Mutational analysis of a minibinder against a TusA family sulfurtransferase

The target was a sulfurtransferase TusA family protein from Kordiimonas.

Target sequence: MPKSDLSQPLDLRGAFCPMAFVKTKIHLDSLSSGDTTSIIYEDIPSNEPLVRSIQSLGHKIISKTAFEPTSPAPPAGIKTESQTNSYVQLTLLKIEVNR

Starting binder sequence: SLEELALRIADLAAERIRGLEPRKRRIFAKYGVKAEVGLAEALARLVANPGRMTAEEVAEEIMRRYIGEEDRELREALREIAEAMLDIYEELMQ

Folding the sequences together gives this model.
């Protein structure tokens, strides 16, 4: 089944609270009640309350799943930057806007 | 669009305040979503009607409207974020 590209997920990689939530709210406010959307965020302690915060706005969480990045593990190769930035567990959150 | 401008300001503000993140994570978690909703509403207002408030007035309004209690550290964190958002807005509109 071909995948629809009619809506792109909001990508919060590199973002953290409070601004991760600020961006999320702005994004969700741009949608209509009944719409669905997705966000991708880093599974780090600062983002732990994000789901609860979205629910406090009245929206419904449809699913919360691990998001697999498409980047492979670094090959036996060049390390031009810190390794500490390479592998952050990501979450894909699917939301139904409810207002 | 105003939404795109608000999102860009949020991105740039996050970068500008990165050095404050550890303290802000602890204080913001204490208040759940309240302070963050206040920030989102303040940013939406800033892009729609710029030049109306100083950073201190923004922080005071958020504390009053969304928090309802005193917290000097939260107020200061909100003021610093508001200042970043206002400064970035002026830079982008030059």

All structures were modeled, and every effect on binding is a prediction rather than a measurement.

The first design made K30R/A44K in the binder, where neither Lys30 nor Ala44 had a lasting contact with the target. It was predicted to outperform the starting sequence and became the incumbent. Arg30 stayed free of the target, but Lys44 on helix 2 rested against target Ile26 and formed a salt bridge with target Asp29. That pairing probably outweighed repulsion from nearby target Lys25, although the mutations were not tested separately.

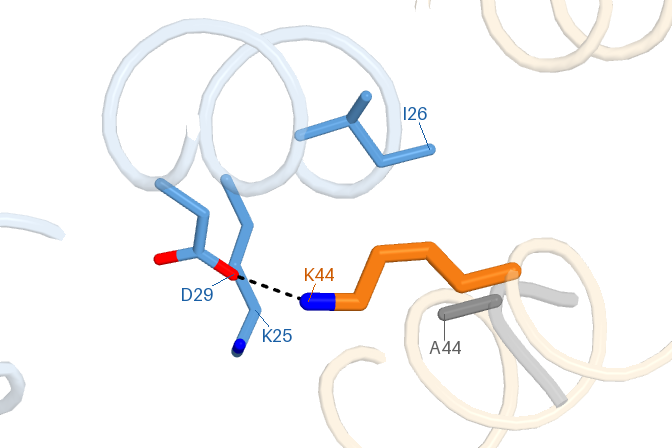
A44K beside target Lys25, Ile26 and Asp29, with the old side chain gray, the new one orange and target residues blue. These views use one predicted model apiece and draw its polar contacts as dashes; some don't hold up in repeat predictions, and the text doesn't count them.

A6E/L7N/D11I altered helix 1, where Ala6 touched target Ile26, Leu7 touched target Lys23 and Ile26, and Asp11 formed a salt bridge with that lysine. Swapped into the incumbent, the mutations severely impaired predicted binding. No reliable pose emerged, plausibly because nonpolar packing and a charge pair were removed together.

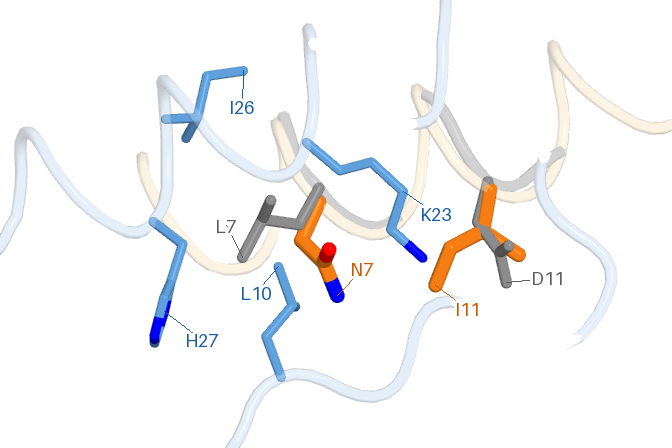
L7N/D11I laid onto the earlier pose, near target Leu10, Lys23, Ile26 and His27.

E21N/R25M replaced Glu21, which lay against target Phe16, and Arg25, which met target Ser46. The pair seemed to leave predicted affinity about where it was and was not kept. Neither new residue held a contact, suggesting that the original ones contributed little.

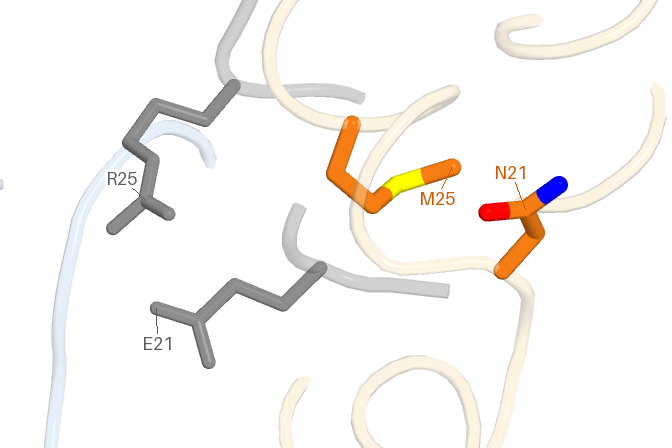
E21N/R25M, with the old binder laid onto the new pose and no target residue near enough to draw.

R18L/E21V/K44N changed Arg18, which hydrogen-bonded to the backbone of target Gly14, along with Glu21 at target Phe16 and Lys44 at target Ile26 and Asp29. The design was computed to fall far below the incumbent. Leu18 and Val21 both met target Phe16, but Asn44 only grazed target Ile26. Nonpolar contact apparently could not replace the lost hydrogen bond and salt bridge.

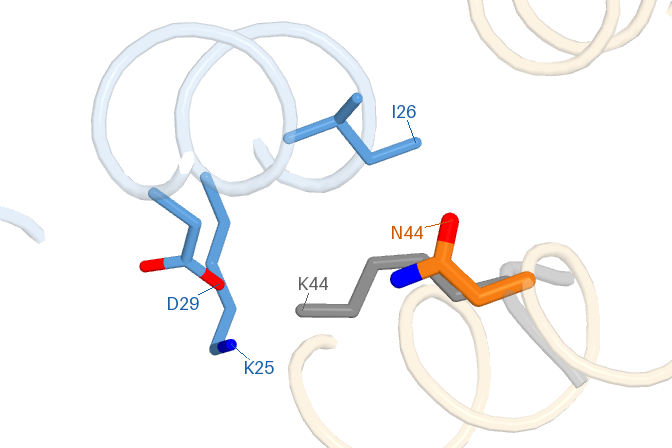
K44N beside target Lys25, Ile26 and Asp29.

L7Y/R18H/I81V replaced Leu7 at target Lys23 and Ile26, Arg18 at target Gly14, and Ile81 on helix 4, which brushed target Pro18 and Met19. The change impaired modeled binding. Tyr7 additionally reached target Leu10 and His27, while His18 traded the backbone hydrogen bond for contact with target Phe16. That loss, with Glu21 and Arg25 also leaving their target partners, may have outweighed the wider reach of tyrosine.

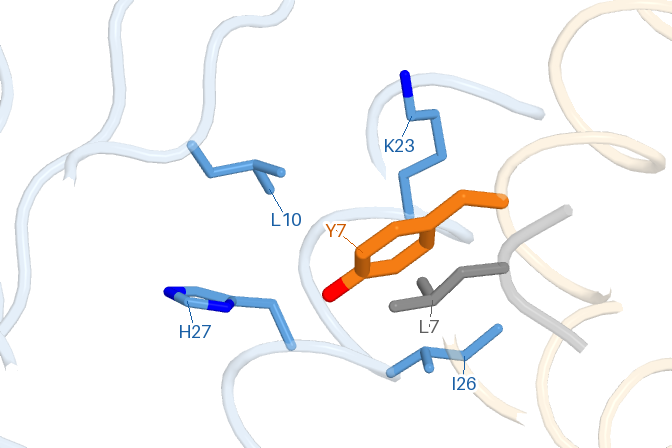
L7Y among target Leu10, Lys23, Ile26 and His27.

E3D/L7F/A10G changed Glu3 at target Ser30, Leu7 at target Lys23 and Ile26, and Ala10 at target Lys23. Predicted affinity came out much lower. Phe7 gained target Leu10 and His27 but left Ile26, and the binder's Asp3 and Gly10 made only faint contact. Glycine may also have destabilized helix 1.

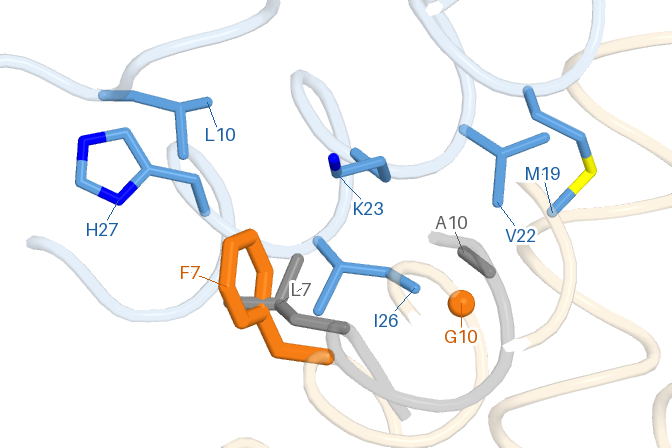
L7F/A10G near target Leu10, Met19, Lys23, Ile26 and His27.

L7I/L39R replaced Leu7, against target Lys23 and Ile26, and Leu39 on helix 2, against target Pro18 and Val22. The binder was predicted to underperform the incumbent by a wide margin and could not be placed with confidence. A charge forced onto a nonpolar patch was a likely cause, though the branched Ile7 may have contributed.

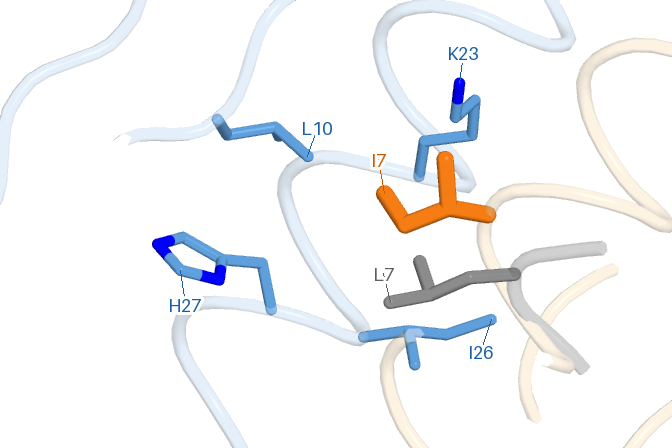
L7I laid onto the earlier pose, near target Leu10, Lys23, Ile26 and His27.

R18I/L43A changed Arg18, bonded to target Gly14, and Leu43, which leaned on target Ile26. Introduced into the incumbent, the pair greatly weakened computed binding, and the pose was again uncertain. Isoleucine cannot make a side-chain hydrogen bond and alanine covers less surface than leucine, so the binder may have lost its hold at both sites.

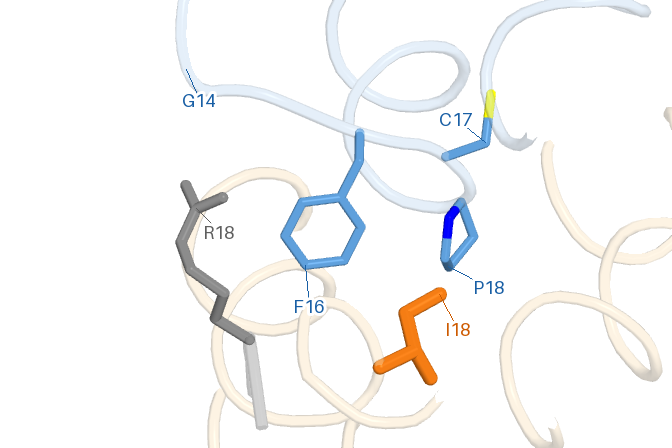
R18I laid onto the earlier pose, near target Gly14, Phe16, Cys17 and Pro18.

E21F/A40L replaced Glu21 at target Phe16 and Ala40 at target Val22 and Lys25. It left expected affinity far lower. Phe21 added target Ser46 and Leu40 added target Ile26, but binder Glu41 lost its salt bridge to target Lys25, and binder Glu3 and Ala6 lost their contacts. The larger Leu40 may have wedged the binder out of position.

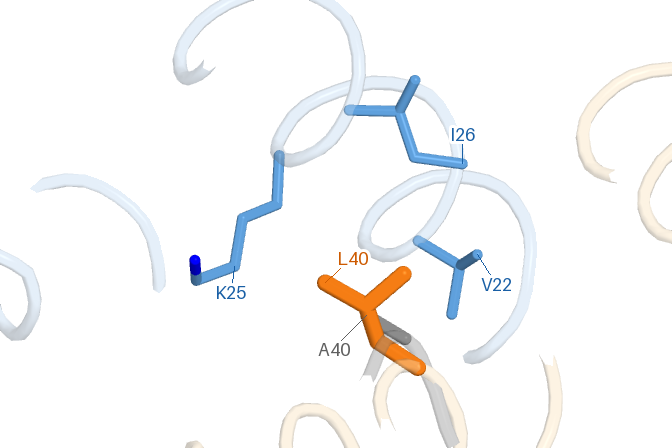
A40L beside target Val22, Lys25 and Ile26.

I17Q/E36D/L43T changed Ile17, which skimmed target Met19, Glu36 on target Pro18 and Phe21, and Leu43 on target Ile26. In the models, it performed far worse than the incumbent. Thr43 still met target Ile26, but Gln17 made no stable contact and Asp36 lost target Pro18. The more polar or shorter side chains probably covered this nonpolar surface less well.

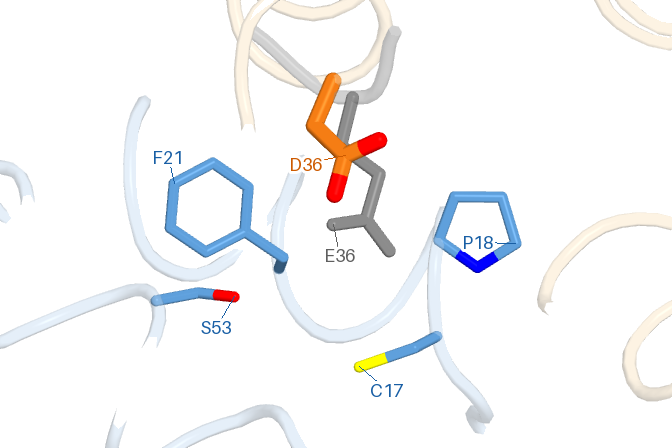
E36D near target Cys17, Pro18, Phe21 and Ser53.

R25E/E36A replaced Arg25 at target Ser46 and Glu36 at target Pro18 and Phe21. The substitution reduced predicted binding. Glu25 lost touch with the target, and Ala36 kept only target Phe21. Because losing the Arg25 contact had been tolerated earlier, uncovering target Pro18 seemed the likelier cause, although the charge reversal could not be excluded.

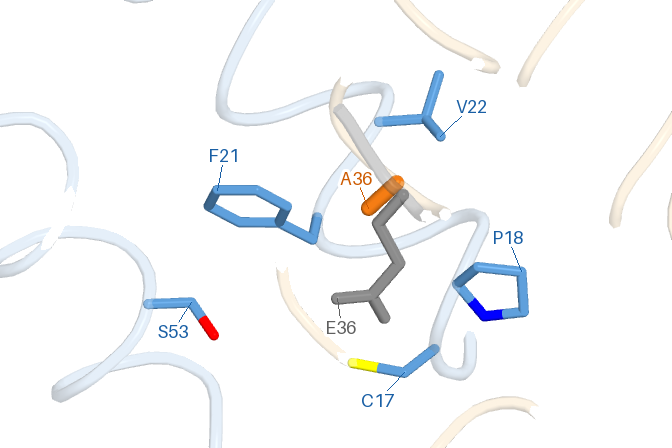
E36A near target Cys17, Pro18, Phe21, Val22 and Ser53.

F28I/E36H changed Phe28, on target Pro18, and Glu36, on target Pro18 and Phe21. Computed affinity appeared essentially unchanged, and the incumbent stayed. Both new residues preserved those contacts and His36 added target Cys17, while some contacts elsewhere lapsed. Reach therefore seemed to matter more than negative charge at binder position 36.

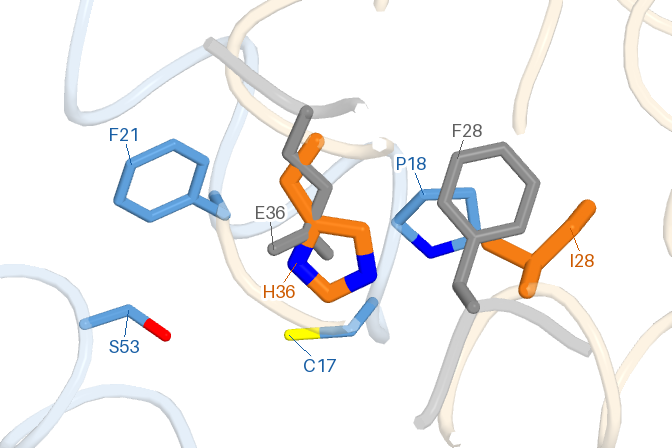
F28I/E36H near target Cys17, Pro18, Phe21 and Ser53.

L20S/E21Y replaced Leu20, which had no persistent target contact, and Glu21 at target Phe16. The design was predicted to outperform the incumbent and replaced it. Tyr21 lay across target Phe16, Cys17 and Pro18 and hydrogen-bonded to the backbone of target Phe16 and Met19, while binder Glu3 gained hydrogen bonds to target His27 and Ser30. Ser20 made no contact, so the tyrosine's ring and hydroxyl were the likelier source of the gain.

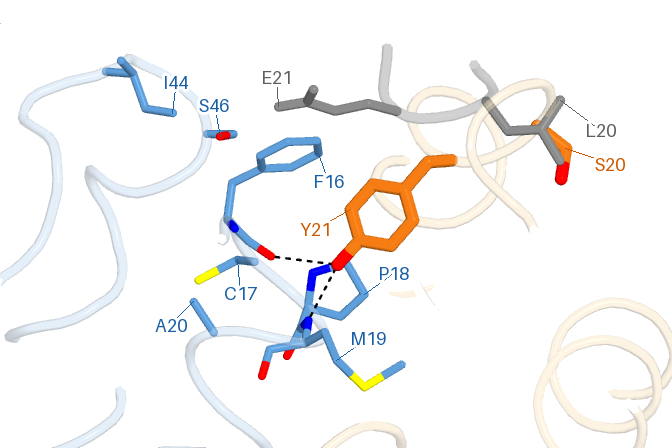
L20S/E21Y near target Phe16, Cys17, Pro18, Met19 and Ser46.

Y21L/L43W/I81F changed that tyrosine on the target's Phe16 loop, Leu43 at target Ile26, and Ile81, in slight contact with target Met19. Placed in the new incumbent, the mutations sharply impaired modeled binding. Phe81 engaged target Pro18 and Met19, but Leu21 retained only target Phe16 and Trp43 scarcely met target Ile26. Lost hydrogen bonds and a poorly fitting tryptophan could each have contributed.

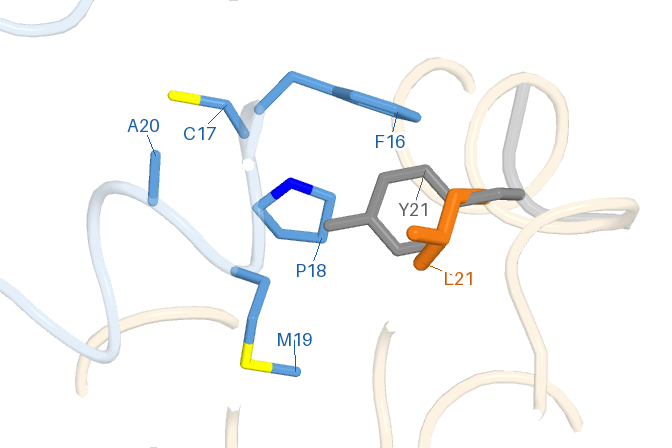
Y21L near target Phe16, Cys17, Pro18, Met19 and Ala20.

A13V/Y21E/K24Y replaced Ala13, which brushed target Met19, Tyr21, bonded to the target backbone, and Lys24, which had no regular partner. It seemed to leave predicted affinity higher, and the design became the incumbent. Val13 settled against target Met19, Tyr24 covered target Pro18, and the restored Glu21 touched target Phe16 and hydrogen-bonded to target Ser46. Binder Ala14 and Ile17 also gained target Phe16. Packing spread along helix 1 apparently more than compensated for losing Tyr21.

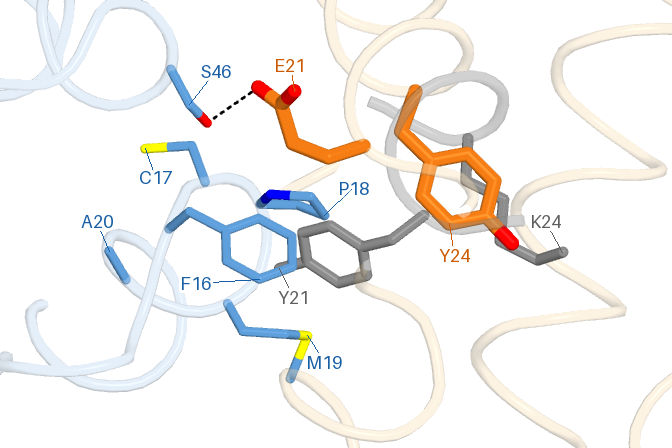
Y21E/K24Y near target Phe16, Cys17, Pro18, Met19 and Ser46.

R18K/E21P/E36G changed Arg18 at target Gly14 and Phe16, Glu21 at target Phe16 and Ser46, and Glu36 at target Pro18 and Phe21. The binder was computed to underperform the incumbent. Lys18 and Pro21 kept target Phe16 but lost the hydrogen bonds, and Gly36 made only marginal contact. Proline and glycine may also have weakened their helices.

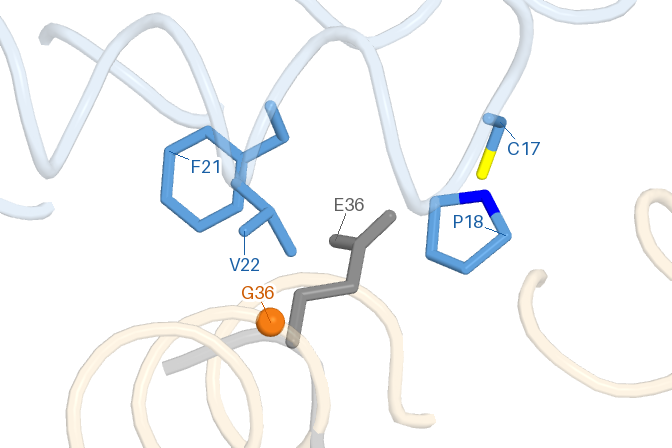
E36G near target Cys17, Pro18, Phe21 and Val22.

L7M/V33H replaced Leu7 at target Lys23 and Ile26, and Val33 at target Phe21 and Ser53. The swap did not appreciably alter predicted binding and was not retained. Those contacts persisted, with Met7 adding target His27 and His33 adding target Ser56. Losses elsewhere, including binder Ala6 against target Ile26, may have offset the additions.

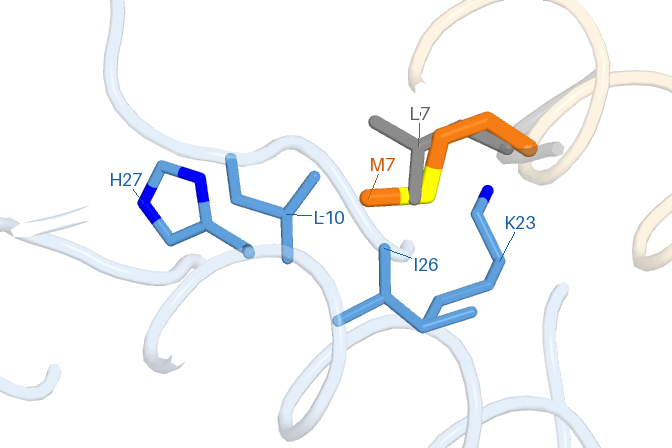
L7M among target Leu10, Lys23, Ile26 and His27.

The best design overall carried A13V/L20S/K24Y/K30R/A44K. It was predicted to bind far better than the starting binder, with a confidently modeled interface.

Final binder sequence: SLEELALRIADLVAERIRGSEPRYRRIFARYGVKAEVGLAEALKRLVANPGRMTAEEVAEEIMRRYIGEEDRELREALREIAEAMLDIYEELMQ

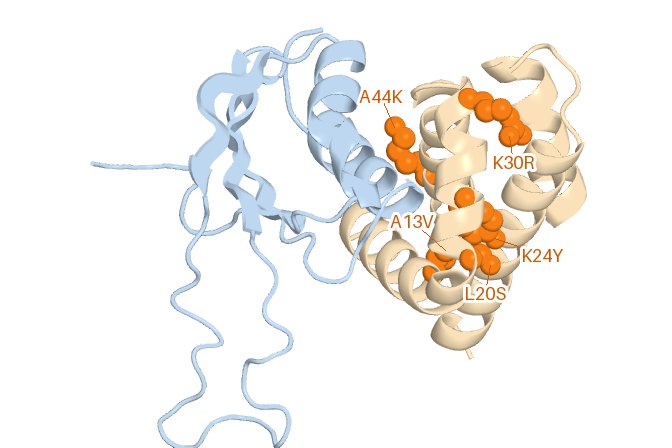
The final complex, with the target pale blue, the binder pale orange and side chains that differ from the start as orange spheres.

The predictions favored a binder that covered the target's nonpolar stretch of Phe16, Pro18, Met19, Phe21, Val22 and Ile26, with polar anchors at its edges. On binder helix 1, this meant leucine or methionine at position 7, Asp11 opposite target Lys23, Val13 on target Met19, Tyr24 on target Pro18, and Arg18 reaching the backbone of target Gly14. Position 21 accommodated glutamate or tyrosine, both able to pack and hydrogen-bond. On helix 2, the models favored glutamate or histidine at 36, long enough to reach target Pro18, leucines at 39 and 43, a small residue at 40, and Glu41 and Lys44 paired with target Lys25 and Asp29, respectively.

The predictions disfavored designs with an aromatic residue at binder position 7, a replacement for Arg18 or Leu43, a short side chain at 36, charge at 39, bulk at 40, or new glycine or proline in the contacting helices. Because every design combined mutations, these single-position preferences remained inferences.